Biochemist: The target is cytidine deaminase: MHPEDWQALHDRLLPEAIAAAASAWCPHSEFPVGAALLTADDRVIRGCNVENVSFGLTNCAERSALFSAISQGLAAGSFKGMLVYAPKVPVISPCGACRQVMLELMALDCPVICVGHDPAATRHWTVGKLLPGAFCEF

The starting design is an 80-residue minibinder: SEMLRELRRMLQTLFEEDLELERMMMMAVAEAFRAERAGDEEMAEYYRELARRLMRMQFEATNKFDYVLEIYNELYDIEN

In silico complex, binder last:
């Protein structure tokens, strides 16, 4: 993917991910995260982290966006990109559980941009690079 | 290659640690919420602090995973 394409994706998705982080329900961790998912028809679906009293029901921003998209009828593997934003760290990376879900629901070459409060720390990944095929065989 | 297999083994260990820390952080959040509803603010704050400490540990584990992962991906592309 050319640097111009990364920048265009970043500029398209970052405002949405920032807005999503503002909606986070994280009263106990106080660590907001926002995600923006670009659909095949150029819509953006937001997700934010939501904490829950039940063990295992706390949900991350990436999963919130992906699950919303699937429940709206969008096809797995059809997404054109995702950006994940967290204001309280220099850069955020998807956690291991989110990487597994992303591998199942996103194309391997789908771009993923990880952003925090330090623009110089911004990371560019593809889904396949976040969790190589050797891991998905477990 | 032998190097790729060793890097994969290292990544598997770090990946499992990440998942464990997330699970523990979620438990701490749940316990903080439960203590809050029971009116035990002292225990609620203890578990909130524990959740934040576990989240920091997870962030550090994820950073190490990413450093090793970049090496793995580069070598994989060269060999395949």
């Amino acid at each position: 993917m050319h640097p111009e394409d990364w920048q265009a994706l970043h500029d398209r998705l970052l405002p949405e991910a920032i807005a999503a982080a503002a909606s986070a329900w994280c009263p106990h961790s106080e660590f907001p995260v926002g995600a923006a998912l670009l659909t095949a028809d150029d819509r953006v679906i937001r997700g934010c982290n939501v904490e829950n009293v039940s063990f295992g029901l706390t949900n991350c921003a990436e999963r919130s966006a992906l699950f919303s998209a699937i429940s709206q009828g969008l096809a797995a593997g059809s997404f054109k990109g995702m950006l994940v934003y967290a204001p309280k760290v220099p850069v955020i990376s998807p956690c291991g559980a989110c990487r597994q879900v992303m591998l199942e629901l996103m194309a391997l070459d789908c771009p993923v941009i990880c952003v925090g409060h330090d623009p110089a720390a911004t990371r560019h990944w593809t889904v396949g690079k976040l969790l190589p095929g050797a891991f998905c065989e477990f | 290659s032998e190097m790729l297999r060793e890097l994969r083994r290292m990544l598997q260990t770090l990946f499992e640690e990440d998942l464990e820390l997330e699970r523990m952080m979620m438990m701490a959040v749940a316990e903080a919420f439960r203590a809050e509803r029971a009116g035990d603010e002292e225990m609620a704050e203890y578990y909130r602090e524990l959740a934040r400490r576990l989240m920091r540990m997870q962030f550090e584990a994820t950073n190490k995973f990413d450093y090793v992962l970049e090496i793995y991906n580069e070598l994989y592309d060269i060999e395949n």

How does it sit on the target?

Structural biologist: It has two helices, but no reliable placement on the target. Every structure and change in binding we discuss is predicted, not measured.

Biochemist: The first step makes Glu36Phe, Arg52Glu and Asp66Glu in the binder. Is that enhancing, neutral or detrimental?

Structural biologist: Detrimental to predicted affinity. Helix 1 loses a charge, while helix 2 has one charge reversed and an acid lengthened. Neither design docks convincingly, so contacts cannot explain the decline. The start remains the running best.

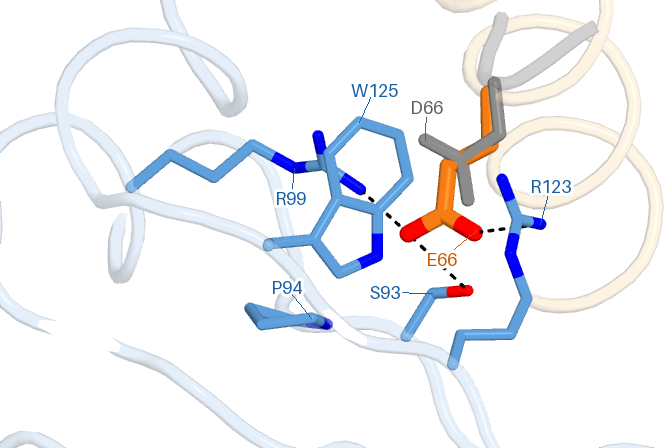
Asp66Glu near target Ser93, Arg99 and Trp125, with the old side chain gray, the new one orange and target residues blue. Dashes in these pictures mark polar contacts in a single prediction; the description keeps to bonds found in a majority of the models.

Biochemist: Do Phe15Trp, Leu69Val and Glu70Phe weaken the interaction?

Structural biologist: No, the predicted interaction is essentially unaffected. This variant does find a defined position: Trp15 on helix 1 lies against target Gly96, Arg99, Gln100, Leu131 and Phe135, and Val69 on helix 2 meets target Trp125 and Pro132. Phe70 has no consistent partner. None of the substitutions is kept.

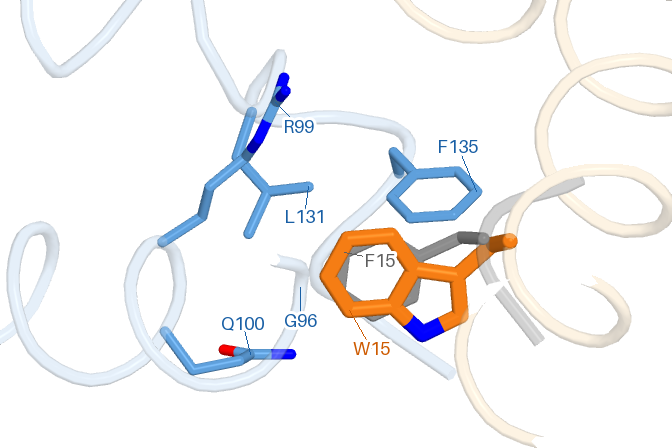
Phe15Trp with target Gly96, Arg99, Gln100, Leu131 and Phe135.

Biochemist: Would Leu11Val with Leu69Lys weaken or strengthen the grip?

Structural biologist: Weaken it, by prediction. One leucine shrinks on helix 1 and another becomes charged on helix 2. Losing nonpolar surface may matter, but without a dependable placement that is a guess. We stay with the start.

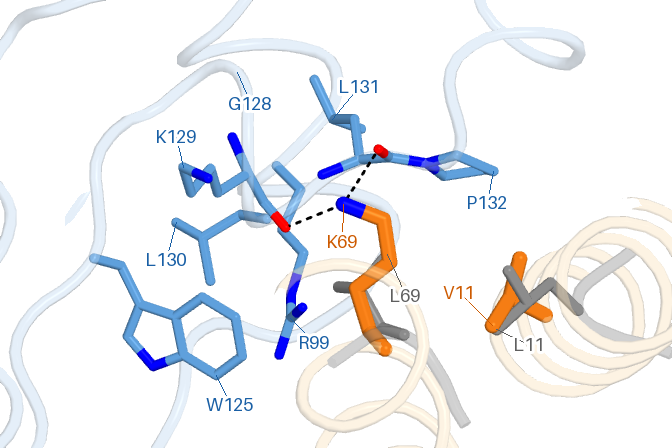
Leu69Lys and Leu11Val with target Trp125, Leu130, Leu131 and Pro132.

Biochemist: What is the binding consequence of Val29Ile with Phe33Met?

Structural biologist: None, as computed. Both helix 1 positions stay hydrophobic, and the binder's placement stays uncertain, leaving no contacts to compare. The pair is set aside.

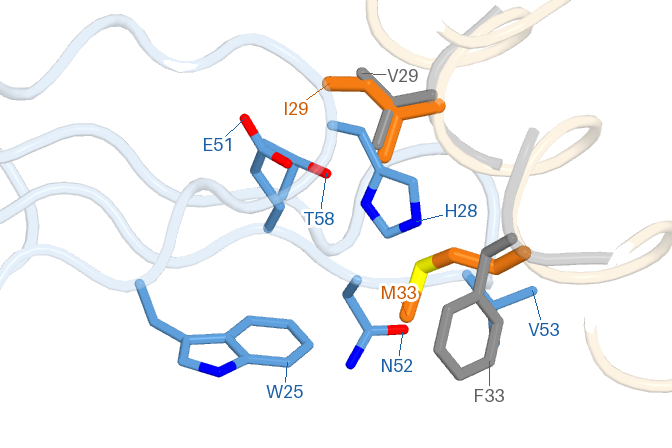
Phe33Met and Val29Ile with target Trp25, His28, Glu51 and Val53.

Biochemist: Relative to the running best, is Val29Ile with Phe59Val tighter or looser?

Structural biologist: Tighter in the prediction, and the binder now has a defined seat. Ile29 rests against target His28 and Glu51, while Val59 on helix 2 meets target Phe31, all loop residues. Val29Ile brings no gain alongside Phe33Met, which hints that the smaller residue at 59 matters, but neither substitution is tested alone. Both enter the running best.

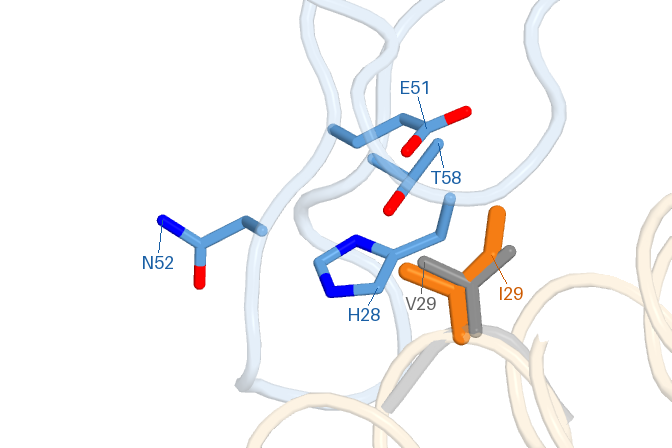
Val29Ile with target His28, Glu51, Asn52 and Thr58.

Biochemist: How would you classify Asp18Glu with Met26Lys: enhancing, neutral or detrimental?

Structural biologist: Neutral for modelled affinity. Asp18 hydrogen-bonds to the backbone of target Gly96, whereas Glu18 holds nothing steadily. Lys26 keeps methionine's contact with target Phe55 but loses Thr58. Along helix 1, Phe15 leaves target Gly96, Gln100 and Leu131, while Met25 gains target Phe55 and Ile29 gains target Val53 and Phe55. These shifts may offset each other, and neither substitution stays.

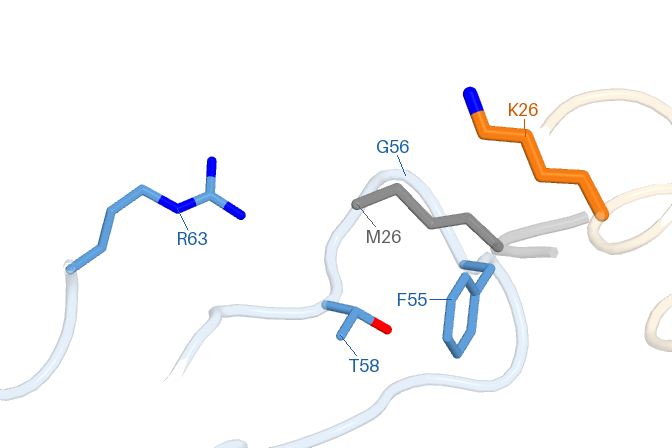
Met26Lys with target Phe55, Gly56, Thr58 and Arg63.

Biochemist: Does Met55Val weaken the interaction?

Structural biologist: No, the predicted interaction tightens. This helix 2 position touches target Phe31 before and after, so the partner alone does not explain it. A compact valine may fit the ring better, with less flexibility to lose on binding than methionine. Val55 joins the running best.

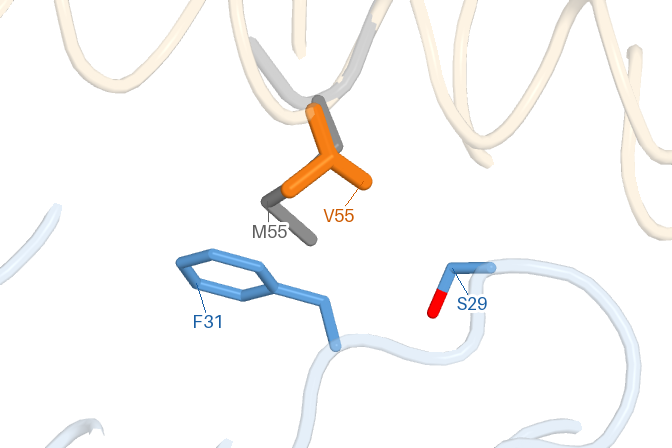
Met55Val with target Ser29 and Phe31.

Biochemist: Do Asp18Glu and Glu36Asn weaken or strengthen the grip?

Structural biologist: Neither, the computed grip is essentially unchanged. Here Glu18 keeps the hydrogen bond to target Gly96, and both it and binder Glu22 reach target Cys95. However, Asn36 gives up glutamate's hydrogen bond to target His28, and binder Thr62 leaves target Ser93. It looks like an even trade, and is not kept.

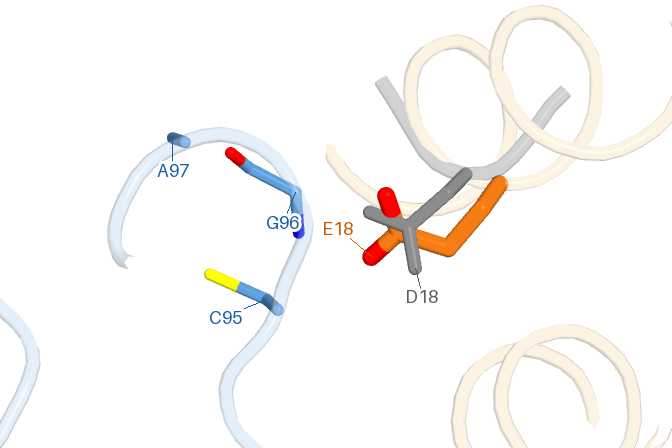
Asp18Glu with target Cys95, Gly96 and Ala97.

Biochemist: Give me a verdict on the effect of Glu22Asp on binding.

Structural biologist: None, as predicted. Glu22 on helix 1 forms a salt bridge with target Arg63, which the shorter aspartate loses, while binder Glu36 gains packing against target His28. Either the bridge contributes little or that packing compensates. Glu22 stays.

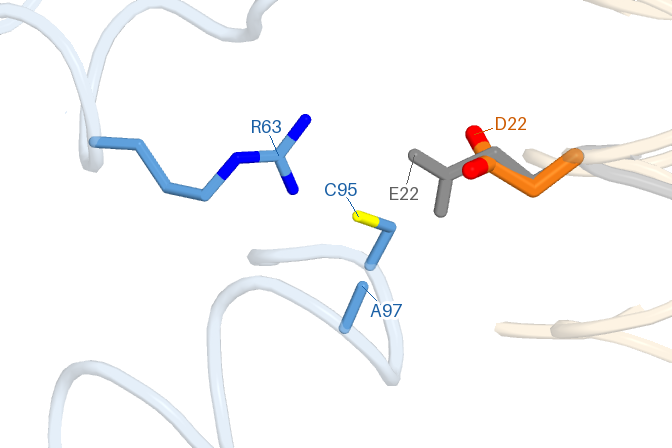
Glu22Asp with target Arg63, Cys95 and Ala97.

Biochemist: The next step combines Glu22Arg, Arg52Phe and Leu69Gln. Tighter or looser than the running best?

Structural biologist: Far looser by prediction, and the binder no longer docks reliably. Glu22Arg puts a positive charge where an acid pairs with target Arg63. Arg52Phe removes a side chain that lies along target Ser29 and Glu30 and forms a salt bridge with the latter. Leu69Gln offers a polar amide to the hydrophobic patch of target Trp125, Leu130 and Pro132. Each could plausibly hurt, but their shares cannot be separated. All are discarded.

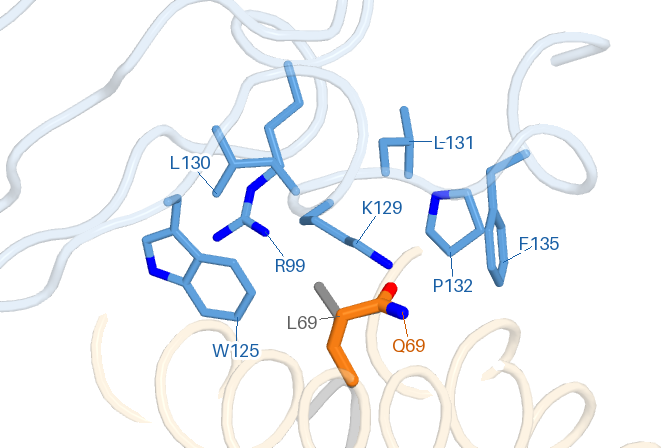
Leu69Gln with target Trp125, Leu130 and Pro132.

Biochemist: Is Leu69Ala with Tyr72Leu enhancing, neutral or detrimental?

Structural biologist: Neutral for expected affinity. Ala69 keeps target Pro132 but loses Trp125 and Leu130, and Leu72 touches that proline as tyrosine does. Binder Phe15 gains target Phe135, binder Glu36 gains packing against target His28, and binder Thr62 loses target Ser93. Smaller nonpolar residues seem tolerated on this stretch of helix 2, but the running best is unchanged.

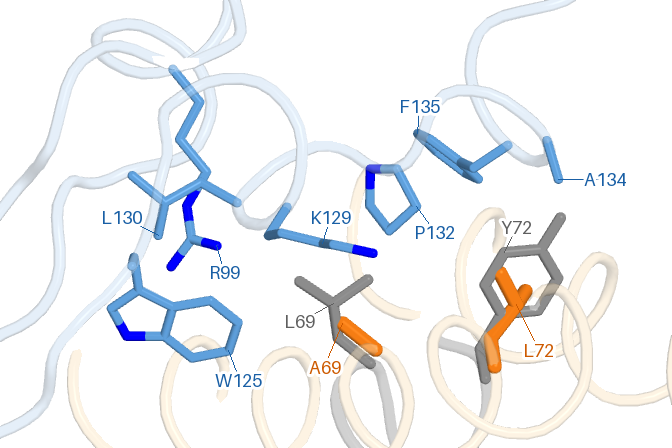
Leu69Ala and Tyr72Leu with target Trp125, Leu130 and Pro132.

Biochemist: Does Tyr72Trp weaken the interaction?

Structural biologist: No, the modelled interaction is about the same. The larger ring keeps target Pro132 and adds Ala134, which binder Tyr76 also reaches. Target Phe135 gains a backbone hydrogen bond from binder Arg8 and packing from binder Phe65. Added contacts need not improve predicted binding, and Tyr72 remains.

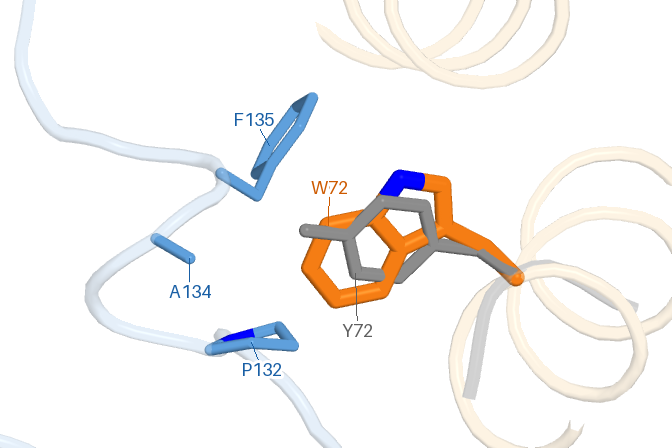
Tyr72Trp with target Pro132, Ala134 and Phe135.

Biochemist: Would Phe33His weaken or strengthen the grip?

Structural biologist: Weaken it, as computed. Phe33 on helix 1 lies against target His28 and Val53, and histidine retains only the valine. Binder Phe15 and Phe65 gain target Phe135, apparently without making up the loss. I infer that these loops prefer the larger, less polar ring. Phe33 stays.

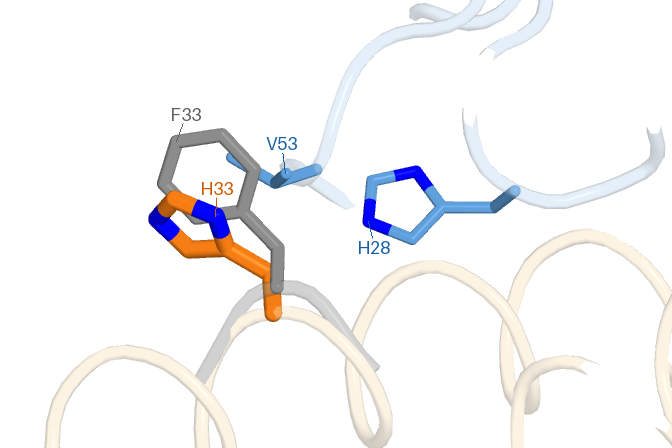
Phe33His with target His28 and Val53.

Biochemist: What follows from Arg8Phe with Leu19Met?

Structural biologist: Improvement, in predicted binding. Arg8, early in helix 1, touches only target Phe135, whereas Phe8 also covers target Pro132 and Ala134. Met19 sits against target Gly96 and Ala97 just as leucine does. Better coverage of the nonpolar patch near the target's C-terminus is a plausible reason, though Met19 may contribute. Both go into the running best.

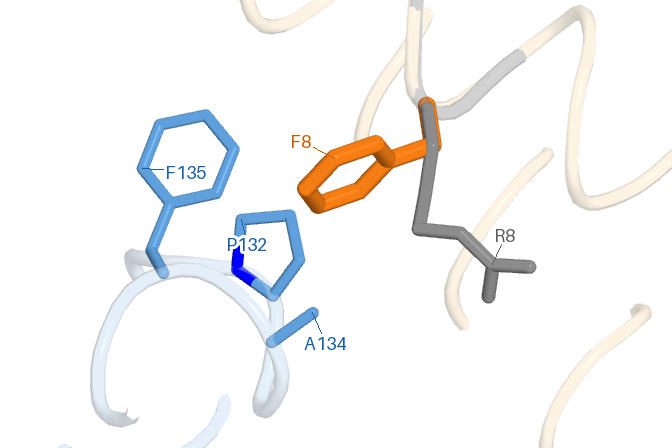
Arg8Phe with target Pro132, Ala134 and Phe135.

Biochemist: Against that design, is the variant with Phe8Arg, Phe33Arg and Glu70Asp tighter or looser?

Structural biologist: Looser, as modelled. Arg8 touches target Ala134 and hydrogen-bonds to its backbone, but loses Pro132 and Phe135. Arg33 keeps target His28 and Val53 while losing Trp25, Glu51 and Asn52, which Phe33 reaches in the running best. Asp70 trades packing against target Trp125 for a salt bridge with target Arg123. Binder Arg23, Arg37 and Phe65 also lose target Phe55, Val53 and Leu131, respectively. The new polar bonds seem not to repay the lost packing, though no single substitution can be blamed. None is kept.

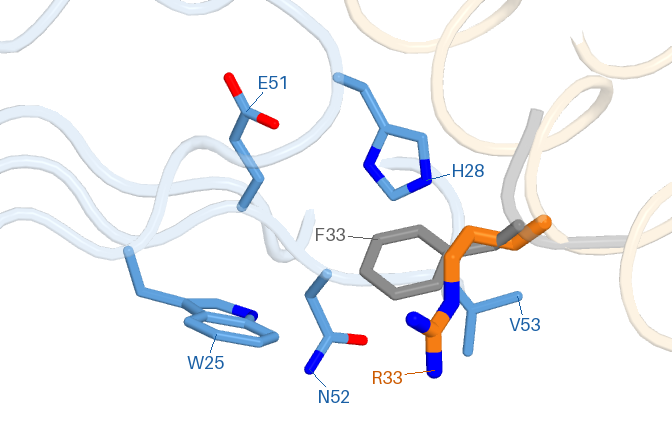
Phe33Arg with target Trp25, His28, Glu51, Asn52 and Val53.

Biochemist: Classify Phe8Leu, Phe15Tyr and Arg48Thr together: enhancing, neutral or detrimental?

Structural biologist: Enhancing for predicted affinity. Leu8 keeps target Pro132, Ala134 and Phe135, so that contact needs no aromatic ring. Tyr15 retains target Gly96, Leu131 and Phe135, and now hydrogen-bonds to target Gln100 where phenylalanine only packs. Thr48 on helix 2 keeps arginine's contact with target His28 and adds a hydrogen bond to it.

Elsewhere, binder Phe33 gains target Pro27, and binder Arg56 bonds to the backbone of target Lys88. Binder Asp18 and Ile29 lose target Cys95 and His28, respectively, and binder Asp66 loses its salt bridge with target Arg123. Adding hydrogen bonds while keeping most packing may explain the gain, but the credit belongs to the group, which is kept.

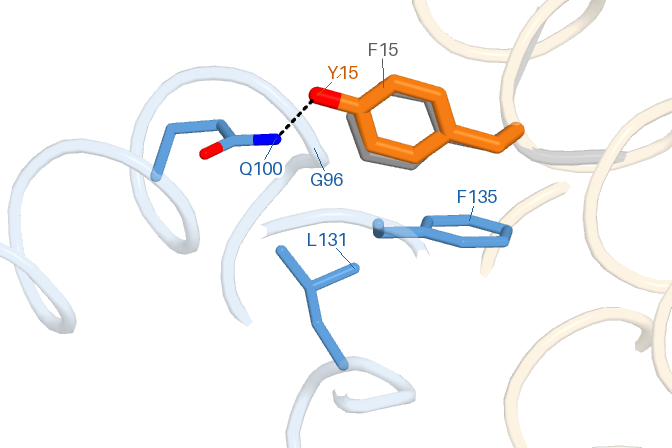
Phe15Tyr with target Gly96, Gln100, Leu131 and Phe135.

Biochemist: Which design is best overall?

Structural biologist: That one, with this sequence: SEMLRELLRMLQTLYEEDMELERMMMMAIAEAFRAERAGDEEMAEYYTELARRLVRMQVEATNKFDYVLEIYNELYDIEN

It carries Arg8Leu, Phe15Tyr, Leu19Met, Val29Ile, Arg48Thr, Met55Val and Phe59Val. Its predicted binding is far better than the start's, and its interface is modelled with confidence.

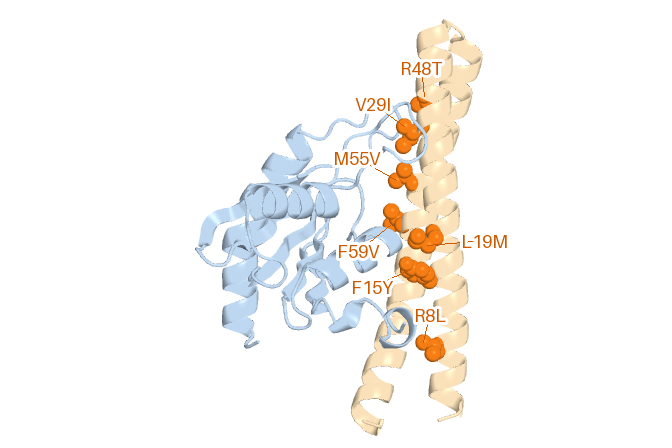
The whole final complex, with the target pale blue, the binder pale orange and side chains that differ from the start as orange spheres.

Biochemist: What does this target want from a binder?

Structural biologist: The predictions favor nonpolar packing from both helices, supported by hydrogen bonds. On helix 1, that means leucine or phenylalanine at 8 against target Pro132 to Phe135, Tyr15 reaching target Gln100, Met19 beside target Gly96 and Ala97, and Ile29 and Phe33 against the loops around target His28 and Glu51. On helix 2, they favor Thr48 at target His28 and compact valines at 55 and 59 against target Phe31. Of these, only Val55 and Phe33 have support from single substitutions.

They also favor keeping binder position 69 nonpolar and binder Arg52 paired with target Glu30, although that evidence comes from combined changes. They disfavor histidine at 33 and, less certainly, arginine at 8, 22 or 33, and they give no reward for simply enlarging the ring at 72.